Designing a minibinder for a flavodoxin family protein

The target is a flavodoxin family protein from Pseudomonadota, possibly one domain of it.

Target sequence: MNTLVLTAHPNLASSSVNRMWFNALSTVEGVTTRDLMAVGGPEMQFDPAVEQALLREADRIVLQFPFYWYSTPPVLKAWLDQVLLVGFAYGPGGTQLHGKELMLVVSTGGPAESYQSDGINSFSMLEFLAPFQQTALMVGMTYLPPFVLHSAMSRDRTRLNSQ

Starting binder, 79 residues: MSDLMDIDEDELMPEVDISKFEGVPDEVLKNLIKELMVYFILFFDKKNPKKNLKEIRKLHKEIVKEYKELNKEEEEEEE

Backbone model:
Amino acid sequence: MNTLVLTAHPNLASSSVNRMWFNALSTVEGVTTRDLMAVGGPEMQFDPAVEQALLREADRIVLQFPFYWYSTPPVLKAWLDQVLLVGFAYGPGGTQLHGKELMLVVSTGGPAESYQSDGINSFSMLEFLAPFQQTALMVGMTYLPPFVLHSAMSRDRTRLNSQ
Amino acid sequence: MSDLMDIDEDELMPEVDISKFEGVPDEVLKNLIKELMVYFILFFDKKNPKKNLKEIRKLHKEIVKEYKELNKEEEEEEE
Repeated sequence: MNTLVLTAHPNLASSSVNRMWFNALSTVEGVTTRDLMAVGGPEMQFDPAVEQALLREADRIVLQFPFYWYSTPPVLKAWLDQVLLVGFAYGPGGTQLHGKELMLVVSTGGPAESYQSDGINSFSMLEFLAPFQQTALMVGMTYLPPFVLHSAMSRDRTRLNSQ
Repeated sequence: MSDLMDIDEDELMPEVDISKFEGVPDEVLKNLIKELMVYFILFFDKKNPKKNLKEIRKLHKEIVKEYKELNKEEEEEEE
């Protein structure tokens, strides 16, 4: 099984958790890691033929990102808009993602209990990630349960502040 | 009621909150989270949901065990 990990962080070098994940996965056989900010550059420009070739080779696609303003960093949106095109991902002849798996790997700054109806963020992570579930449905991918790491900055912030 | 022992595999979503691991050194916690994440990404098998759940529970127990060992070492150093 071939796994493609698309890491969407505006400055991966400065992230403790997302950098750790990227580095760990880069050494694993059958896993291809791709730093979208590095590939797309400041203009967040992607060659759809290149990205689509990587997608064709993969059985599982992982979107790895920090949860910024109840959403993704903009580079992931740019990738989606430029790559998941008619005739490839959807529409007439757009069956290239059918049967592939989609998994999200997400880090949040706040604690898990804040992501519920009586929490400060009002909604569960499943509800906030529903657009990706719908994207998977639309393009014929199987949506796998997300992996969510909460309070990802709490220990880094505490360590830095206490020094 | 014994229904608390049943877990719907389709509803399984691993959420880990690192604020629950106060006192665990950063290096230990980073390694455990890395191992859990890598395992989930590589070994999640939709066709075998009971195996997925068993392995996630095993990794959770390993995290708790590491946390307890660190607290034991701190107590010994204070004595």

The site includes a target strand, Phe147 to His150, and a largely hydrophobic surface around Trp21, Leu25 and Met103. The binder pairs a short strand with the first and lays a helix across the second. All structures and binding outcomes here are computed, not measured. Changed residues belong to the binder, and the partners they touch belong to the target.

Mutant 1. F21Y/F44E changes Phe21, whose backbone hydrogen-bonds to Arg155, and Phe44, which rests against Met103, Leu144 and Pro145. My prediction is that the pair weakens binding, so the start remains the working design. The mutant finds no reliable placement. Putting glutamate on a hydrophobic patch may be costly, though neither change is tested alone.

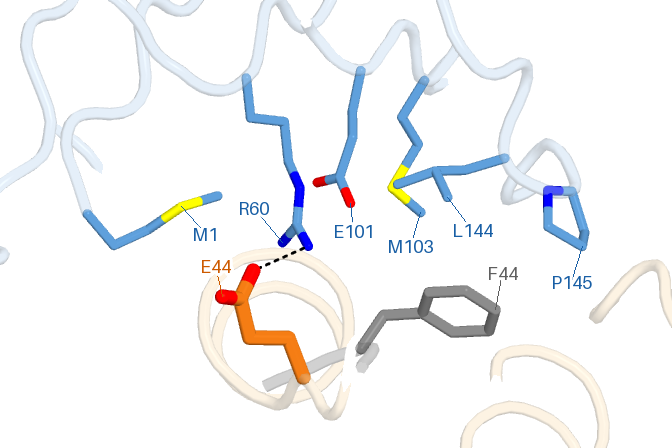
F44E near target Arg60, Met103, Leu144 and Pro145, with the old side chain gray, the new one orange and target residues blue. In every panel, a dashed line is a polar contact in that particular model; the text goes by what most predictions agree on, which may be fewer bonds.

Mutant 2. D17K/I18E/E22Q/I33W replaces Asp17, hydrogen-bonded to Ala112 and Ser151; Ile18, against Leu149 and Ala152; Glu22, which grazes Arg155; and Ile33, against Met20, Trp21 and Leu149. The modelled interface is plausibly less stable, and the set is dropped. Its geometry is uncertain, but lost hydrogen bonds, a buried charge or tryptophan's bulk could each contribute.

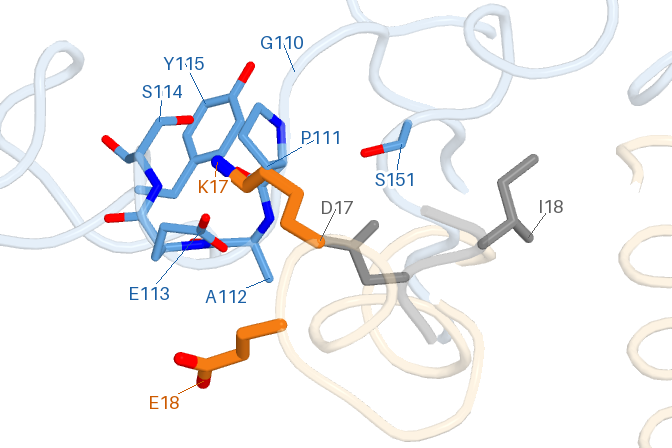
D17K and I18E, overlaid on the earlier pose, near target Pro111, Ala112, Glu113 and Ser151.

Mutant 3. P14L/V16I alters the binder's strand, where Pro14 touches Phe147 and Val16 touches Leu149. This mutant is expected to surpass the working design, and replaces it. Leu14 adds a backbone hydrogen bond to Pro146, while Ile16 reaches Phe147. Leucine has the backbone NH that proline lacks, so fuller strand pairing and extra packing probably share the credit.

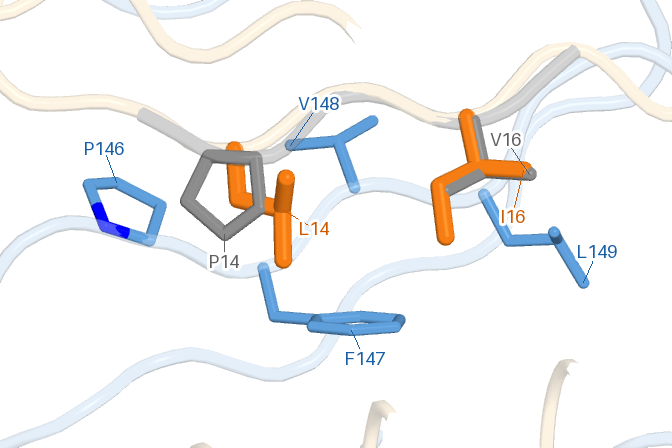
P14L and V16I beside target Pro146, Phe147, Val148 and Leu149.

Mutant 4. D17W replaces the aspartate that nestles against Pro111, Ala112 and His150. I predict much weaker binding, and Asp17 stays. No dependable bound arrangement emerges. The large indole probably cannot fit there or reproduce aspartate's hydrogen bonds to Ser151 and the Ala112 backbone.

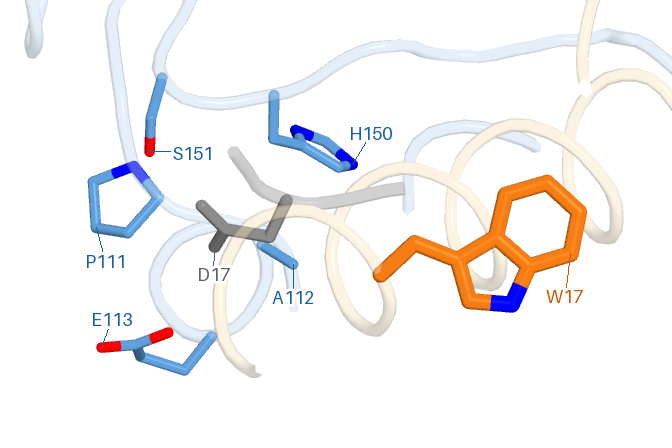
D17W, overlaid on the earlier pose, near target Pro111, Ala112, His150 and Ser151.

Mutant 5. L14M/E15Y/D17N/M37L changes Leu14 on Phe147, Glu15 with its hydrogen bond to His150, Asp17 beside Ser151, and Met37 on Trp21, Leu25 and Phe147. The predicted interface is less stable, so none is kept. How the mutant sits is unclear. Disturbed polar contacts are a possible cause, but even asparagine cannot be judged separately.

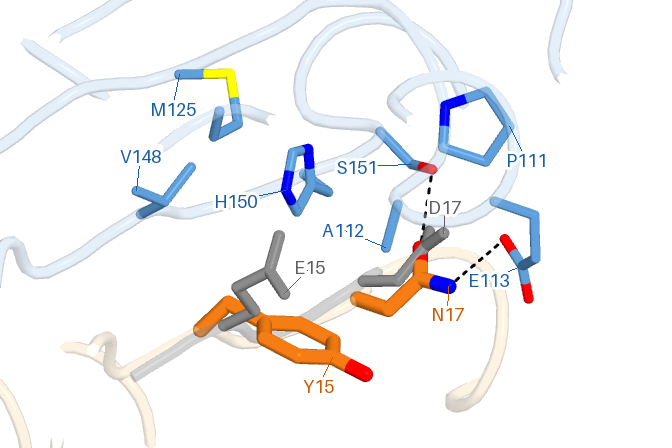
D17N and E15Y near target Ala112, Val148, His150 and Ser151.

Mutant 6. L12S/I16L/I18L/I33P changes Leu12 on Pro145, and three isoleucines that all touch Leu149. It is expected to fall short of the working design and is discarded. Ser12 only brushes the target, while Leu16 loses Phe147, Leu18 loses Ala152 and Pro33 loses Trp21. Thinner packing is a likely cause, and proline may also strain the helix.

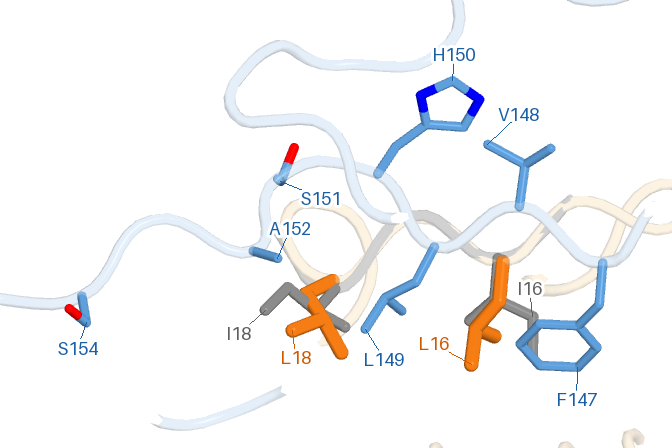
I16L and I18L along target Phe147, Leu149, Ser151 and Ala152.

Mutant 7. K34F replaces a helix lysine lying against Ala24. My prediction is essentially unchanged binding, and Lys34 stays. The ring also reaches Trp21 and Leu25, but binder Phe21 loses its hydrogen bond to Arg155, perhaps offsetting the gain.

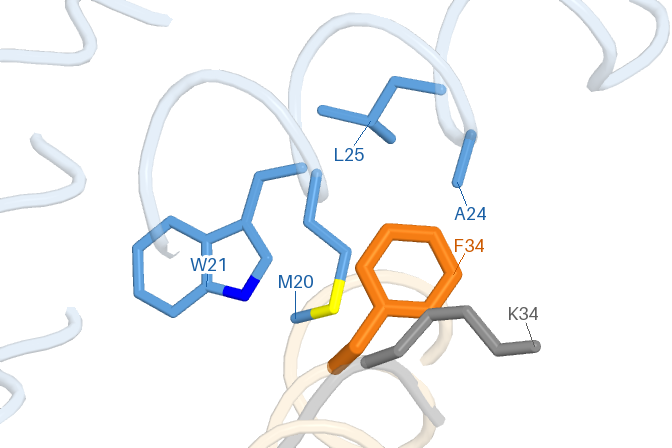
K34F beside target Met20, Trp21, Ala24 and Leu25.

Mutant 8. M13V shortens a side chain touching Met125, Leu126, Pro146 and Val148. The modelled interface is plausibly as stable as before, and Met13 is retained. Valine keeps Leu126 and Pro146, and binder Glu15 picks up Val148, which may compensate for the shorter reach.

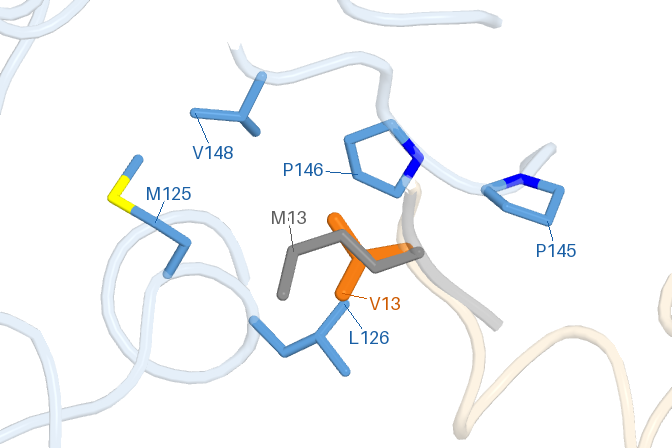
M13V near target Met125, Leu126, Pro146 and Val148.

Mutant 9. L14E/I16F/D17A/F44M changes Leu14 and Ile16 on Phe147, the hydrogen-bonding Asp17, and Phe44 on Met103. It is expected to fall far short of the working design and is rejected. No trustworthy complex results. Charge beside Phe147, crowding in the strand and lost hydrogen bonds are all candidate causes.

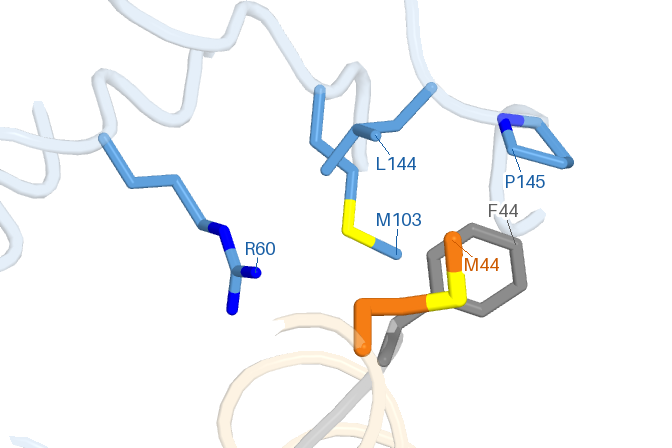
F44M near target Arg60, Met103, Leu144 and Pro145.

Mutant 10. I33S puts a small polar residue where isoleucine touches Trp21 and Leu149. I predict stronger binding, and this becomes the working design. Serine keeps only Leu149, and binder Ile18 loses some packing. However, binder Glu9 gains Leu126, Lys30 gains Val17, and Ser19 hydrogen-bonds to Ser151. Removing bulk may let the whole binder settle more favorably.

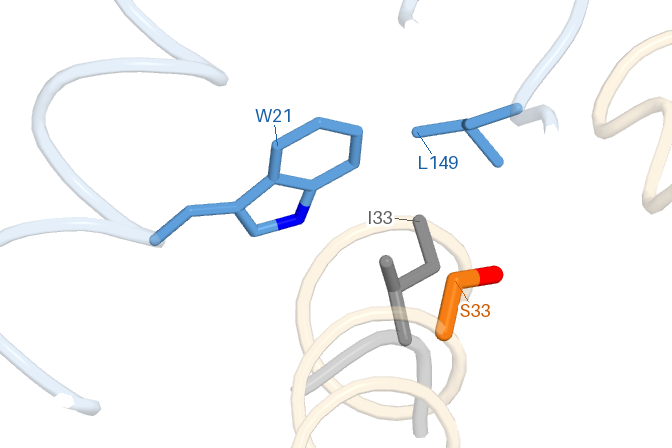
I33S beside target Trp21 and Leu149.

Mutant 11. S33V revisits that serine, which lies against Leu149. The predicted interface is about as stable as before, so Ser33 stays. Valine adds contact with Phe147 to no clear benefit, suggesting that small size matters more here than polarity.

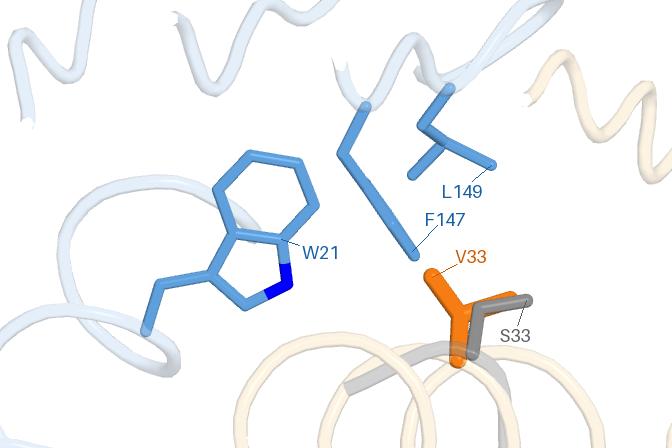
S33V near target Trp21, Phe147 and Leu149.

Mutant 12. L12K/F40Y/L42I/K46P changes Leu12 on Leu126; Phe40 on Met103, Pro145 and Phe147; Leu42 on Val28; and Lys46, salt-bridged to Glu101. It is expected to outperform the working design, and all four changes carry forward. Tyr40 hydrogen-bonds to the Pro145 backbone, Pro46 trades the salt bridge for contact with Leu144, and Lys12 and Ile42 keep the same partners. Tyrosine plausibly helps by combining ring packing with a polar anchor, though its share is not isolated.

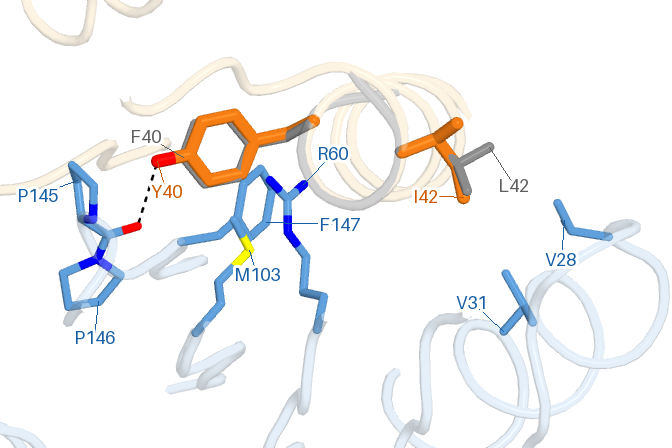
F40Y and L42I near target Val28, Met103, Pro145 and Phe147.

Mutant 13. S33M lengthens the serine, now only grazing Phe147 and Leu149. My prediction is weaker binding, and serine is kept. Methionine presses against Leu149, but binder Ser19 loses its hydrogen bond to Ser151 and Lys20 its salt bridge to Glu113. As with isoleucine, bulk here seems to cost contacts elsewhere.

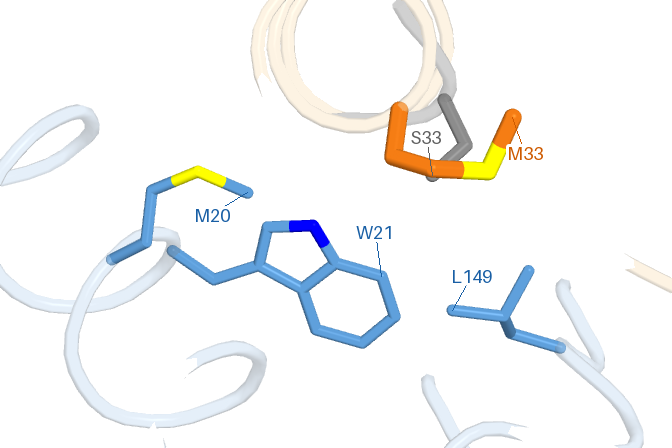
S33M near target Met20, Trp21 and Leu149.

Mutant 14. D17R reverses the charge of the residue hydrogen-bonded to Ala112 and Ser151. The modelled interface is plausibly less stable, so Asp17 remains. Arginine forms a salt bridge with Glu113 but gives up both hydrogen bonds. Binder Lys20 loses its own bridge to Glu113, and Ile18 its backbone pairing with His150. A compact fit apparently outweighs matching the nearby charge.

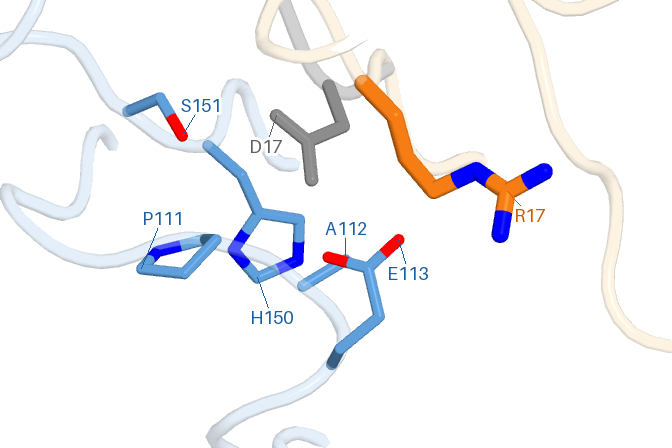
D17R near target Ala112, Glu113, His150 and Ser151.

Mutant 15. Y40A removes the ring that lies on Met103 and Phe147 and hydrogen-bonds to Pro145. The mutant is expected to trail the working design and is set aside. Alanine scarcely reaches the target, and binder Val38 and Leu53 lose Leu25 and Pro145, respectively. Tyrosine probably steadies the surrounding packing too.

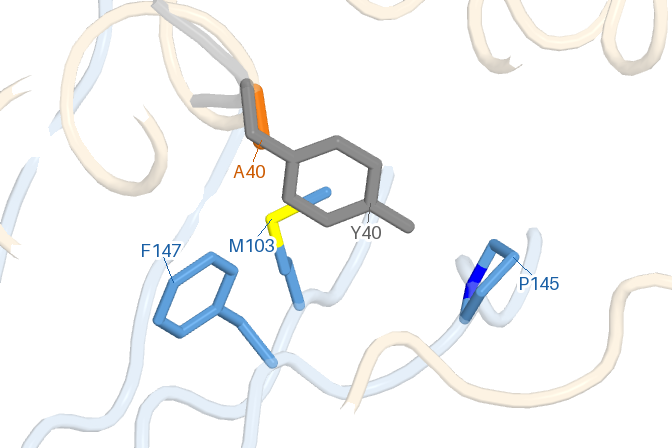
Y40A beside target Met103, Pro145 and Phe147.

Mutant 16. E15Q/V24L/Y39F/Y40A combines that truncation with changes to Glu15, bonded to His150, and to Val24 and Tyr39, which have no lasting target contact. I predict weaker binding, and nothing is adopted. Gln15 keeps the hydrogen bond and adds Val148, while Leu24 and Phe39 remain uninvolved. The missing ring at position 40 could suffice to explain the loss.

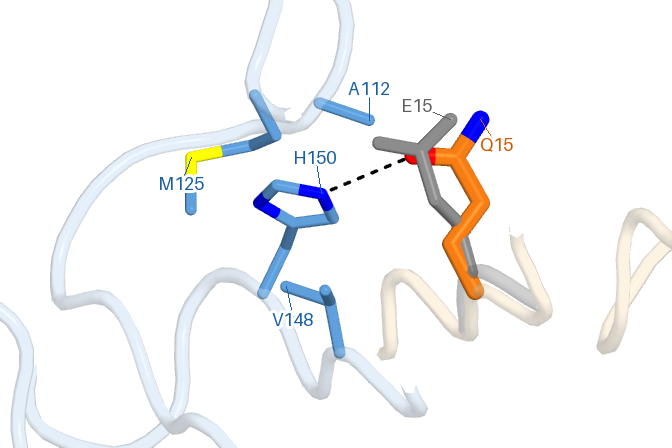
E15Q near target Ala112, Met125, Val148 and His150.

Mutant 17. K12L/Y40A restores leucine where Lys12 touches Leu126, and again removes the ring from Met103 and Phe147. The predicted interface is far less stable, and the working design stands. Binder Phe44 loses Met103, and Lys20 loses Glu113. The drop exceeds that for Y40A alone, hinting that Lys12 helps, though its contacts do not show why: leucine touches Leu126 too.

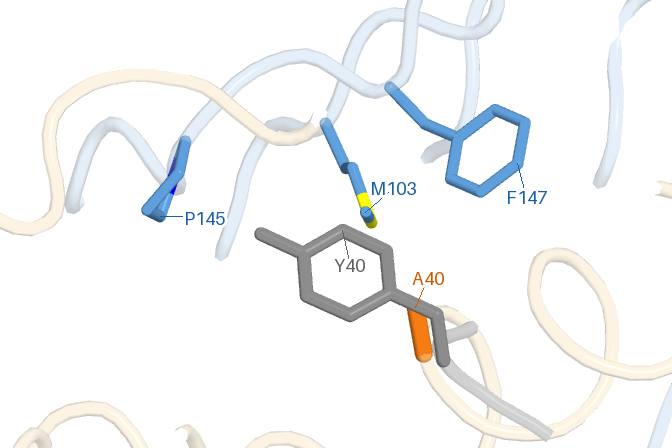
Y40A near target Met103, Pro145 and Phe147.

The best design is mutant 12, carrying L12K/P14L/V16I/I33S/F40Y/L42I/K46P. It has a confidently modelled interface and is predicted to bind far better than the start.

Final sequence: MSDLMDIDEDEKMLEIDISKFEGVPDEVLKNLSKELMVYYIIFFDPKNPKKNLKEIRKLHKEIVKEYKELNKEEEEEEE

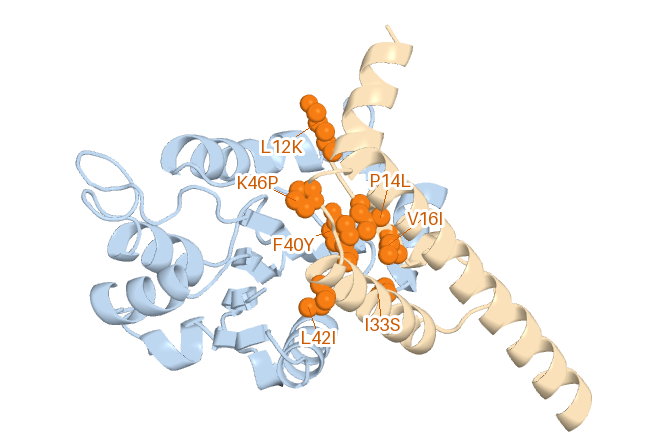
The final complex, with the target pale blue, the binder pale orange and side chains that differ from the start as orange spheres.

The predictions favor a binder strand, positions 14 to 18, paired with the target backbone from Pro146 to His150. Leu14, Ile16 and Ile18 supply hydrophobic cover for target Phe147 and Leu149, while the short, polar Asp17 anchors to target Ala112 and Ser151.

On the binder's helix, they favor a small residue at 33, serine or valine, and tyrosine at 40, packed on target Met103 and Phe147 and bonded to Pro145. Binder Met37, Ile41 and Phe44 complete the hydrophobic face, though none is tested alone. Positions 13 and 34 appear more tolerant. The changes to avoid, by these predictions, are large side chains at 17 or 33, loss of the ring at 40, and probably acidic residues at the hydrophobic positions 14, 18 and 44.